Fitting a minibinder to a charged helix and a hydrophobic loop

This site on a bacterial DUF4276 family protein posed a mixed chemical problem. A helix rich in arginine and lysine ran into a loop bearing tryptophan, leucine and proline, so a binder had to accommodate positive charges while covering the nonpolar surface beside them. All structures and outcomes described here were computed, and none was tested at the bench.

The target sequence was: MITLVFLLEEPSAQDALEGILPRILPPEVHTEYLVFEGKQDLEKRMTRKLRAWLRPNSLFVVLRDQDSGDCKVIKAGLIERCRDAEREALVRIACRELEAWFVGELEAVGEAFDQPNIGKQAQKAKFRTPDNLGSPVKELRRFIPTYQKRDGARKIGHYLDPSRNRSRSFQVFVEGVQRLVQGAVK

The starting minibinder, 63 residues long, was: SFFTDEFYKQLPKIIQENEEKYLEMYEKIRNAKGLTEEDKENLESFKEAGERLFGEEVLKKVR

Backbone model:
Amino acid sequence: MITLVFLLEEPSAQDALEGILPRILPPEVHTEYLVFEGKQDLEKRMTRKLRAWLRPNSLFVVLRDQDSGDCKVIKAGLIERCRDAEREALVRIACRELEAWFVGELEAVGEAFDQPNIGKQAQKAKFRTPDNLGSPVKELRRFIPTYQKRDGARKIGHYLDPSRNRSRSFQVFVEGVQRLVQGAVK
Amino acid sequence: SFFTDEFYKQLPKIIQENEEKYLEMYEKIRNAKGLTEEDKENLESFKEAGERLFGEEVLKKVR
């Protein structure tokens, strides 16, 4: 049995992935989540968590938001922390913040909240490049004033489809995870 | 420190020797004197890893 272990900076990332992963991974792949208390906590404690990991046949994925940082610098730092734990991991960065993945697929947002008119907004120019948005959460709240990050991630994650999603960072994440699992199954 | 390279080299043996090896390693450090704050954090990570592998009730067997 292969276990895919996700190191995540916040609970809403787990909420999203619980909806996404069953639809893109073989059903026999087991998933585990190591959830941290923000990016600073992730970077401070991930090596320790990775070193202590006991379950055999485990593959590791680190997912962190870019926020205002340099993607290459962030990725290199996370790879170094995995090396310090003597663990190889797939490292992926969500552009700006995770919610860019949701705004990249307003069709899915509309489906999740039973407000299909939201999906009609996907054709607007700014939503065709969601990874460039300054505040994806603010955009979601324009459509859903009561939007909460965990509730939203939990609802929207079930509808996300890489084939229609406009976020390149989402597409790269899915491709990386699928390739990682394919390499291990062989 | 109690969480040395030698400690971590023993982790694969836990798979072979079952939860008895895990409990032996955990109990030895938990009962030790002179744990640093770093040791306590490493022990918490080791506790969590064992609970994920053997179940949340595994440490109820520790006296």

On the binder's first helix, Asp5 and Tyr8 met target Arg51. On its third, Glu41 and Glu48 paired with target Arg48 and Lys49, and Arg52 with target Glu32. Hydrophobic residues from all three binder helices gathered around target Leu54. Each variant was made from the best design so far, called the parent sequence.

When Asp5→Asn/Tyr8→Trp was introduced into the starting design, predicted binding improved greatly. Asn5 gave up the aspartate's salt bridge and only grazed target Arg51, while Trp8 lay against that arginine as the tyrosine had. Binder Lys9 gained contact with Arg51 and a salt bridge to target Glu86, although binder Leu11 and Ile14 left target Leu54, and binder Ile15 left target Pro56. An indole offers arginine a broader face than a phenol does, which may have helped, but neither edit was tried alone. Both were carried forward.

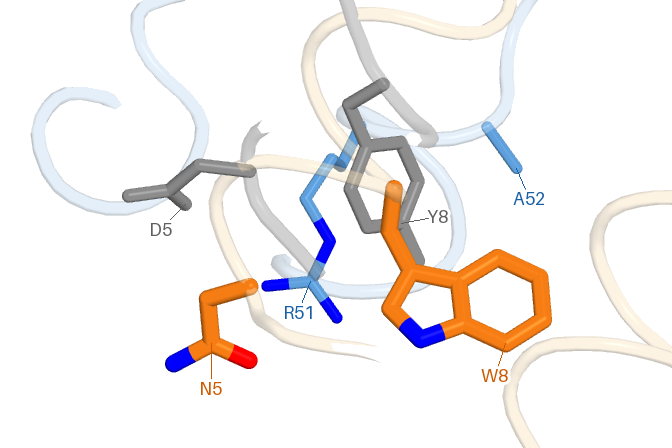
Asp5→Asn/Tyr8→Trp beside target Arg51 and Ala52, with old side chains gray, new ones orange and target residues blue. Only one of the repeated predictions is pictured each time, with dashes for its possible hydrogen bonds; some don't hold up in repeat predictions, and the text doesn't count them.

Once the binder acquired Trp8→Tyr/Ser45→Gln, the modelled complex was far less stable. In the parent sequence, Trp8 rested on target Arg51 and Ser45 on target Arg48. The variant could not be placed reliably, so its contacts were unknown. The smaller ring, the longer side chain at 45, or both could have been responsible.

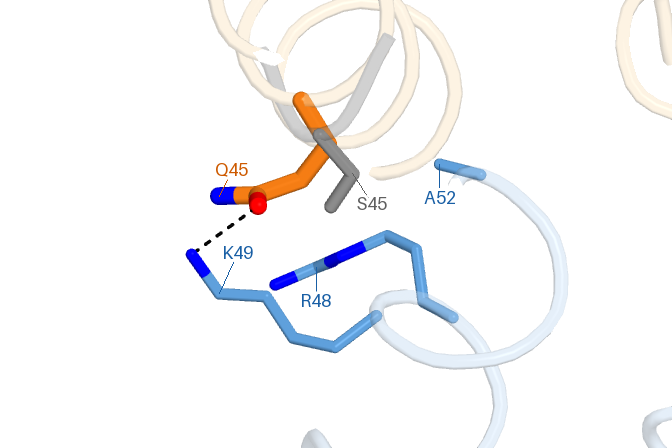
Ser45→Gln beside target Arg48, Lys49 and Ala52.

Given Asn5→Gln/Glu38→Phe, the variant was expected to fall far short of the parent sequence. Asn5 had only brushed target Arg51, and Glu38 target Arg48, yet no dependable binding mode remained. Such light contacts did not explain so large a loss.

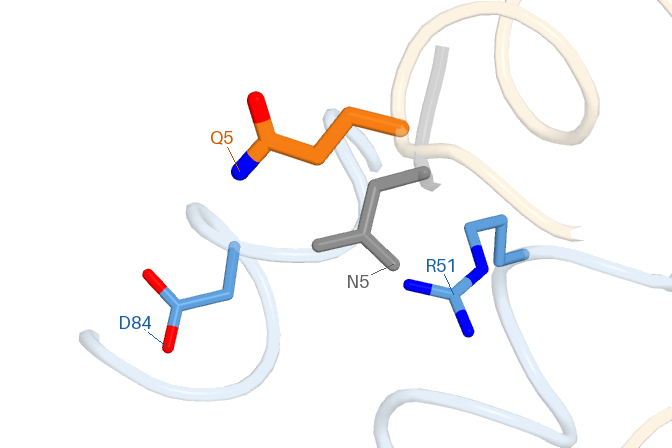
Asn5→Gln, overlaid on the parent pose, near target Arg51 and Asp84.

The Arg52→Tyr/Leu53→His variant was predicted to engage the target much less strongly than the parent sequence did. Besides pairing with target Glu32, binder Arg52 had hydrogen bonded to the backbone of target Tyr33 and lain along target Leu34 and Trp53. Binder Leu53 had covered target Leu54 and Arg55. The variant found no clear seat, plausibly because tyrosine cannot supply the charge and histidine is more polar than leucine.

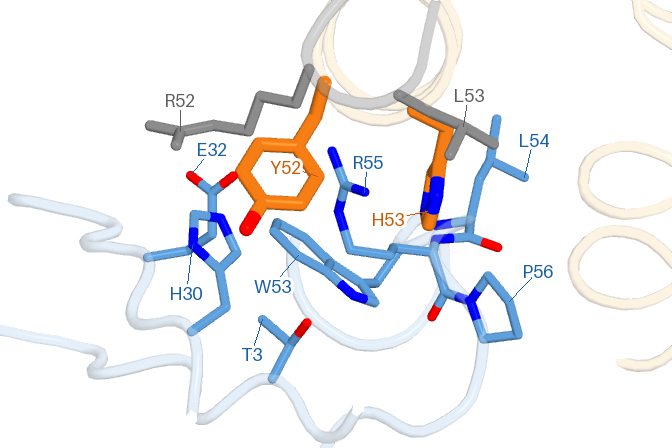
Arg52→Tyr/Leu53→His, overlaid on the parent pose, near target Glu32, Trp53, Leu54 and Arg55.

Introducing Lys9→Asp/Pro12→Phe sharply weakened predicted binding. Lys9 had paired with target Glu86, and Pro12 had touched target Leu54. The new arrangement was uncertain, but an aspartate may have repelled Glu86, and a phenyl ring may not have fitted where proline sat.

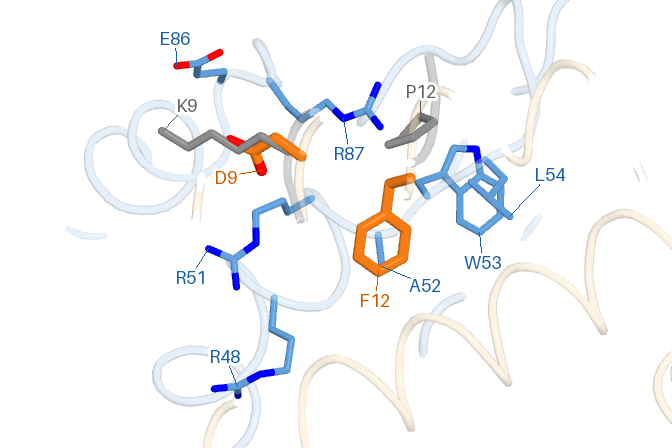
Lys9→Asp/Pro12→Phe, overlaid on the parent pose, near target Arg51, Leu54 and Glu86.

With Ser45→Lys/Phe46→Asn, the computed complex became much less stable and had no well-defined geometry. Ser45 had adjoined target Arg48, where lysine would bring like charges together. Phe46 had rested on target Leu54, which a small amide would cover poorly. Either could account for the loss.

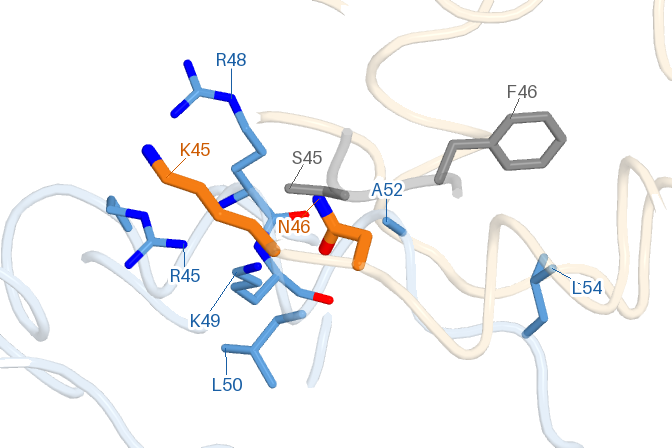
Ser45→Lys/Phe46→Asn, overlaid on the parent pose, near target Arg48, Lys49 and Leu54.

The variant carrying Asn5→Leu/Glu41→Thr/Glu48→Asp was expected to trail the parent sequence badly. Its contacts were unresolved, but the glutamates had formed salt bridges with target Arg48 and Lys49. Threonine has no charge and aspartate has less reach, so both pairings may have suffered, while Leu5 offered no polar group to target Arg51.

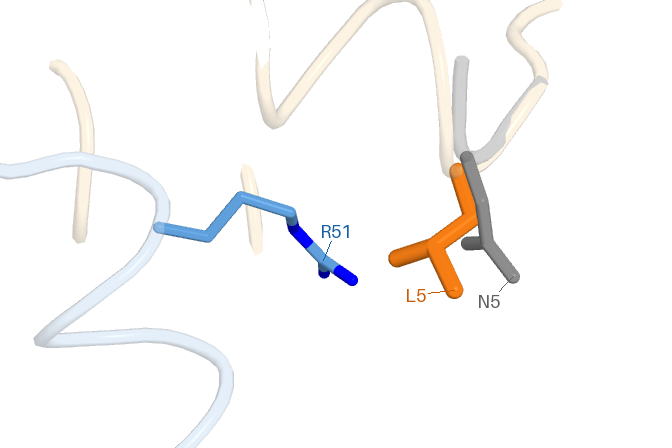
Asn5→Leu, overlaid on the parent pose, near target Arg51.

The Asn5→Trp/Ser45→Glu/Leu53→Trp variant bound far more weakly in the prediction, with no trustworthy placement. The replaced residues had faced target Arg51, Arg48 and the Leu54 loop, respectively. Glutamate would seem to suit Arg48 in charge, but its length or the bulk of the tryptophans may have outweighed any attraction.

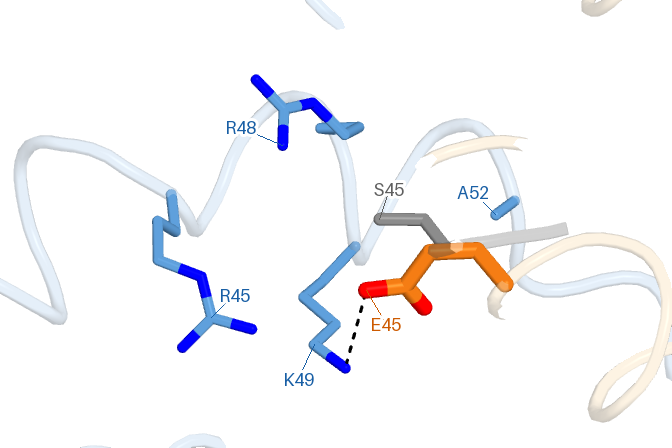
Ser45→Glu beside target Arg45, Arg48 and Lys49.

When Trp8→Tyr/Ala49→Gly was introduced, modelled binding dropped steeply. Ala49 had nestled against target Ala52, Trp53 and Leu54, and glycine both removes that methyl group and tends to loosen a helix. As before, a variant that gave up Trp8 on target Arg51 lacked a settled pose, though the accompanying edit again obscured the cause.

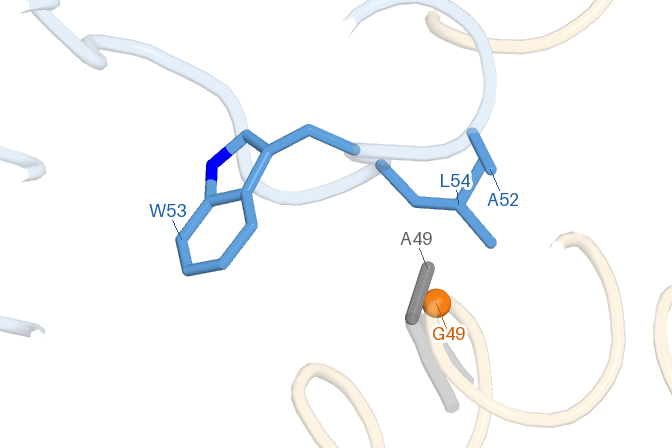
Ala49→Gly beside target Ala52, Trp53 and Leu54.

After the binder acquired Asn5→Asp/Ser45→Asp, the complex was predicted to be far less stable. Asn5 had lain near target Arg51 and Ser45 against target Arg48, so both acids looked complementary, yet no convincing complex emerged. The earlier contacts gave no clear explanation.

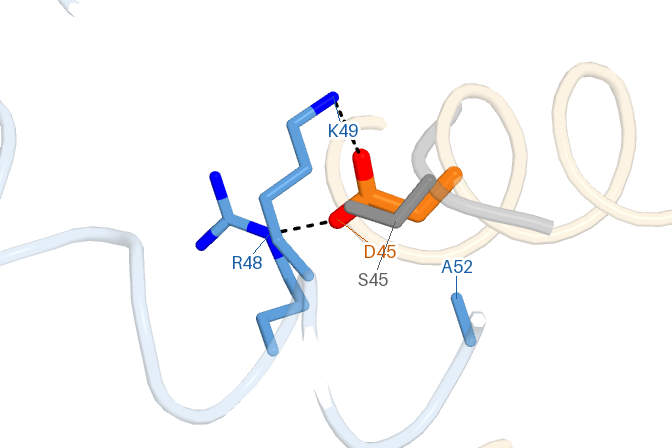
Ser45→Asp beside target Arg48, Lys49 and Ala52.

Given Ser45→Phe/Leu53→Ile, expected binding fell far below that of the parent sequence, and the binder's position became uncertain. Phenylalanine may have crowded target Arg48 where serine had fitted. Isoleucine, which branches closer to the backbone, may not have reproduced leucine's fit against target Leu54 and Arg55.

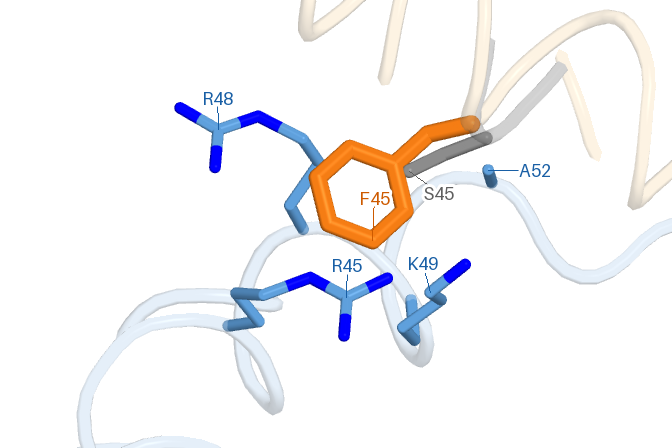
Ser45→Phe, overlaid on the parent pose, near target Arg45, Arg48 and Lys49.

The Lys9→Glu/Glu38→Gln/Arg52→Trp variant was computed to hold the target much less firmly. Glu38 had scarcely reached target Arg48, but Lys9 and Arg52 had been the partners of target Glu86 and Glu32. Losing those positive charges was the likeliest cause, although there was no reliable structure to inspect.

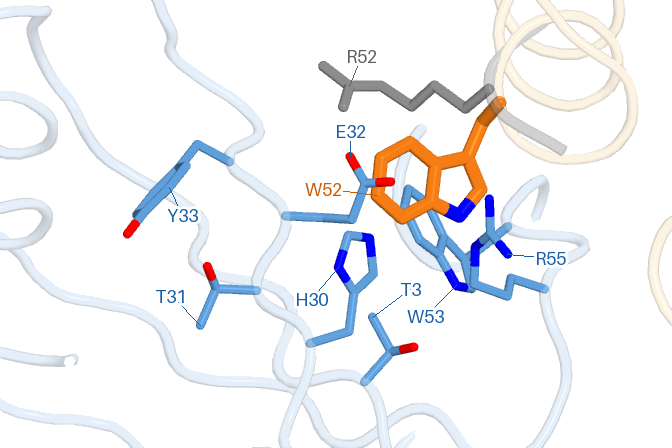
Arg52→Trp, overlaid on the parent pose, near target Glu32, Tyr33 and Trp53.

Putting Lys9→Tyr/Asn42→Glu/Ser45→Trp into the parent sequence greatly weakened predicted binding and left the new contacts undefined. Asn42 had hydrogen bonded to target Arg48 and Arg51. Glutamate could in principle do so too, but Tyr9 could not keep the salt bridge to target Glu86, and Trp45 may have been too large beside Arg48.

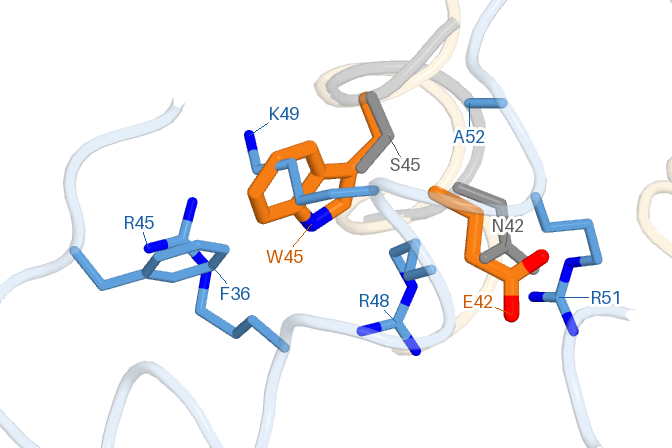
Asn42→Glu/Ser45→Trp, overlaid on the parent pose, near target Arg48, Lys49 and Arg51.

With Lys9→Asp/Asn42→Gln/Ser45→Leu, the modelled complex lost much of its stability. The edits reversed the charge facing target Glu86 and enlarged the residues that had touched target Arg48. With no credible pose for the variant, both repulsion and crowding remained possible.

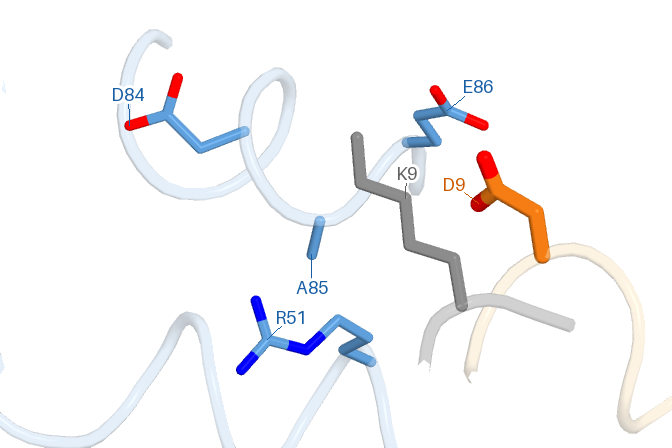
Lys9→Asp, overlaid on the parent pose, near target Arg51, Asp84 and Glu86.

Carrying Glu41→Arg/Glu48→Asp/Ala49→Met, the variant was expected to bind far less well than the parent sequence. It had no clear orientation on the target. Judging from the old contacts, Arg41 would face target Arg48 with a like charge, Asp48 might not reach target Lys49, and Met49 might overfill the space beside target Ala52 and Leu54.

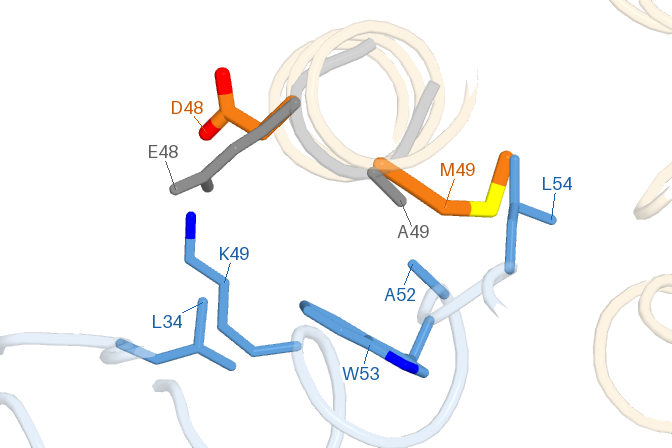
Glu48→Asp/Ala49→Met, overlaid on the parent pose, near target Lys49, Ala52, Trp53 and Leu54.

The Pro12→Arg/Glu17→Asp/Ser45→Asp variant was predicted to engage the target more strongly than the parent sequence did. Where Ser45 had simply touched target Arg48, Asp45 lay against both Arg48 and Lys49 and formed salt bridges with them. Arg12 exchanged proline's contact with target Leu54 for a hydrogen bond to the backbone of target Arg51, despite approaching the like charge of target Arg87. Asp17 lost the glutamate's contact with target Pro56.

Elsewhere, binder Asn5 now hydrogen bonded to target Arg51 and the backbone of target Asp84. Binder Lys9 stopped leaning on Arg51, and at target Arg48, binder Glu41 lost its packing and Asn42 its hydrogen bond. The new salt bridges offered a tempting explanation, but Ser45→Asp had fared badly alongside Asn5→Asp, so any benefit apparently depended on the surrounding sequence. All three edits were kept.

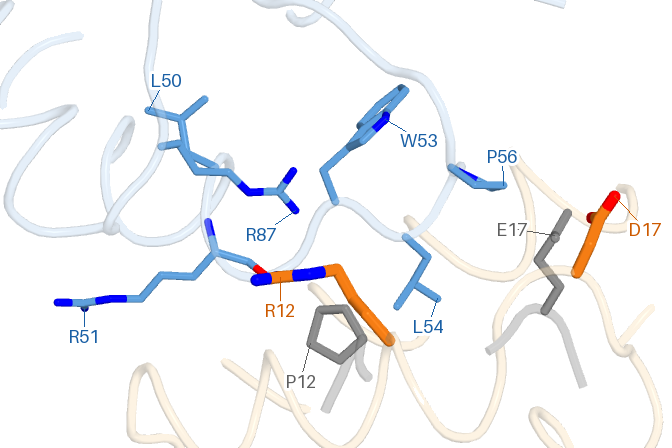
Pro12→Arg/Glu17→Asp beside target Arg51, Leu54, Pro56 and Arg87.

The best design overall thus carried Asp5→Asn/Tyr8→Trp/Pro12→Arg/Glu17→Asp/Ser45→Asp. Its interface was modelled with confidence, and its predicted binding far exceeded that of the starting design.

Its sequence was: SFFTNEFWKQLRKIIQDNEEKYLEMYEKIRNAKGLTEEDKENLEDFKEAGERLFGEEVLKKVR

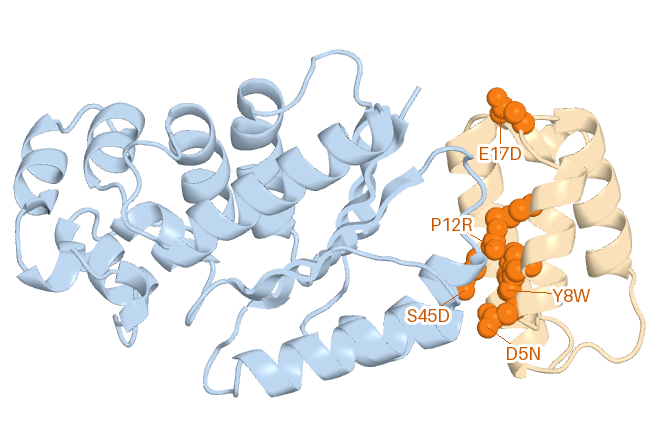
The whole final complex, with the target pale blue, the binder pale orange and side chains that differ from the start as orange spheres.

The predictions favored a binder that matched each part of the site in kind. Acidic side chains at binder positions 41, 45 and 48 met target Arg48 and Lys49, with a short aspartate at 45 and Asn42 alongside. Binder Ile15, Tyr22, Phe46, Leu53 and the small Ala49 gave target Leu54 a nonpolar surround. Target Arg51 was held by a neutral amide at binder position 5, a tryptophan at 8 and an arginine at 12, while the positive charges of binder Lys9 and Arg52 paired with target Glu86 and Glu32.

Because edits always came in groups, the cautions were inferences. The predictions disfavored variants that removed or reversed those paired charges, put long or bulky residues at binder position 45, replaced Asn5, Trp8 or Ala49, or changed the shape or polarity of Phe46 and Leu53 against the target's hydrophobic loop.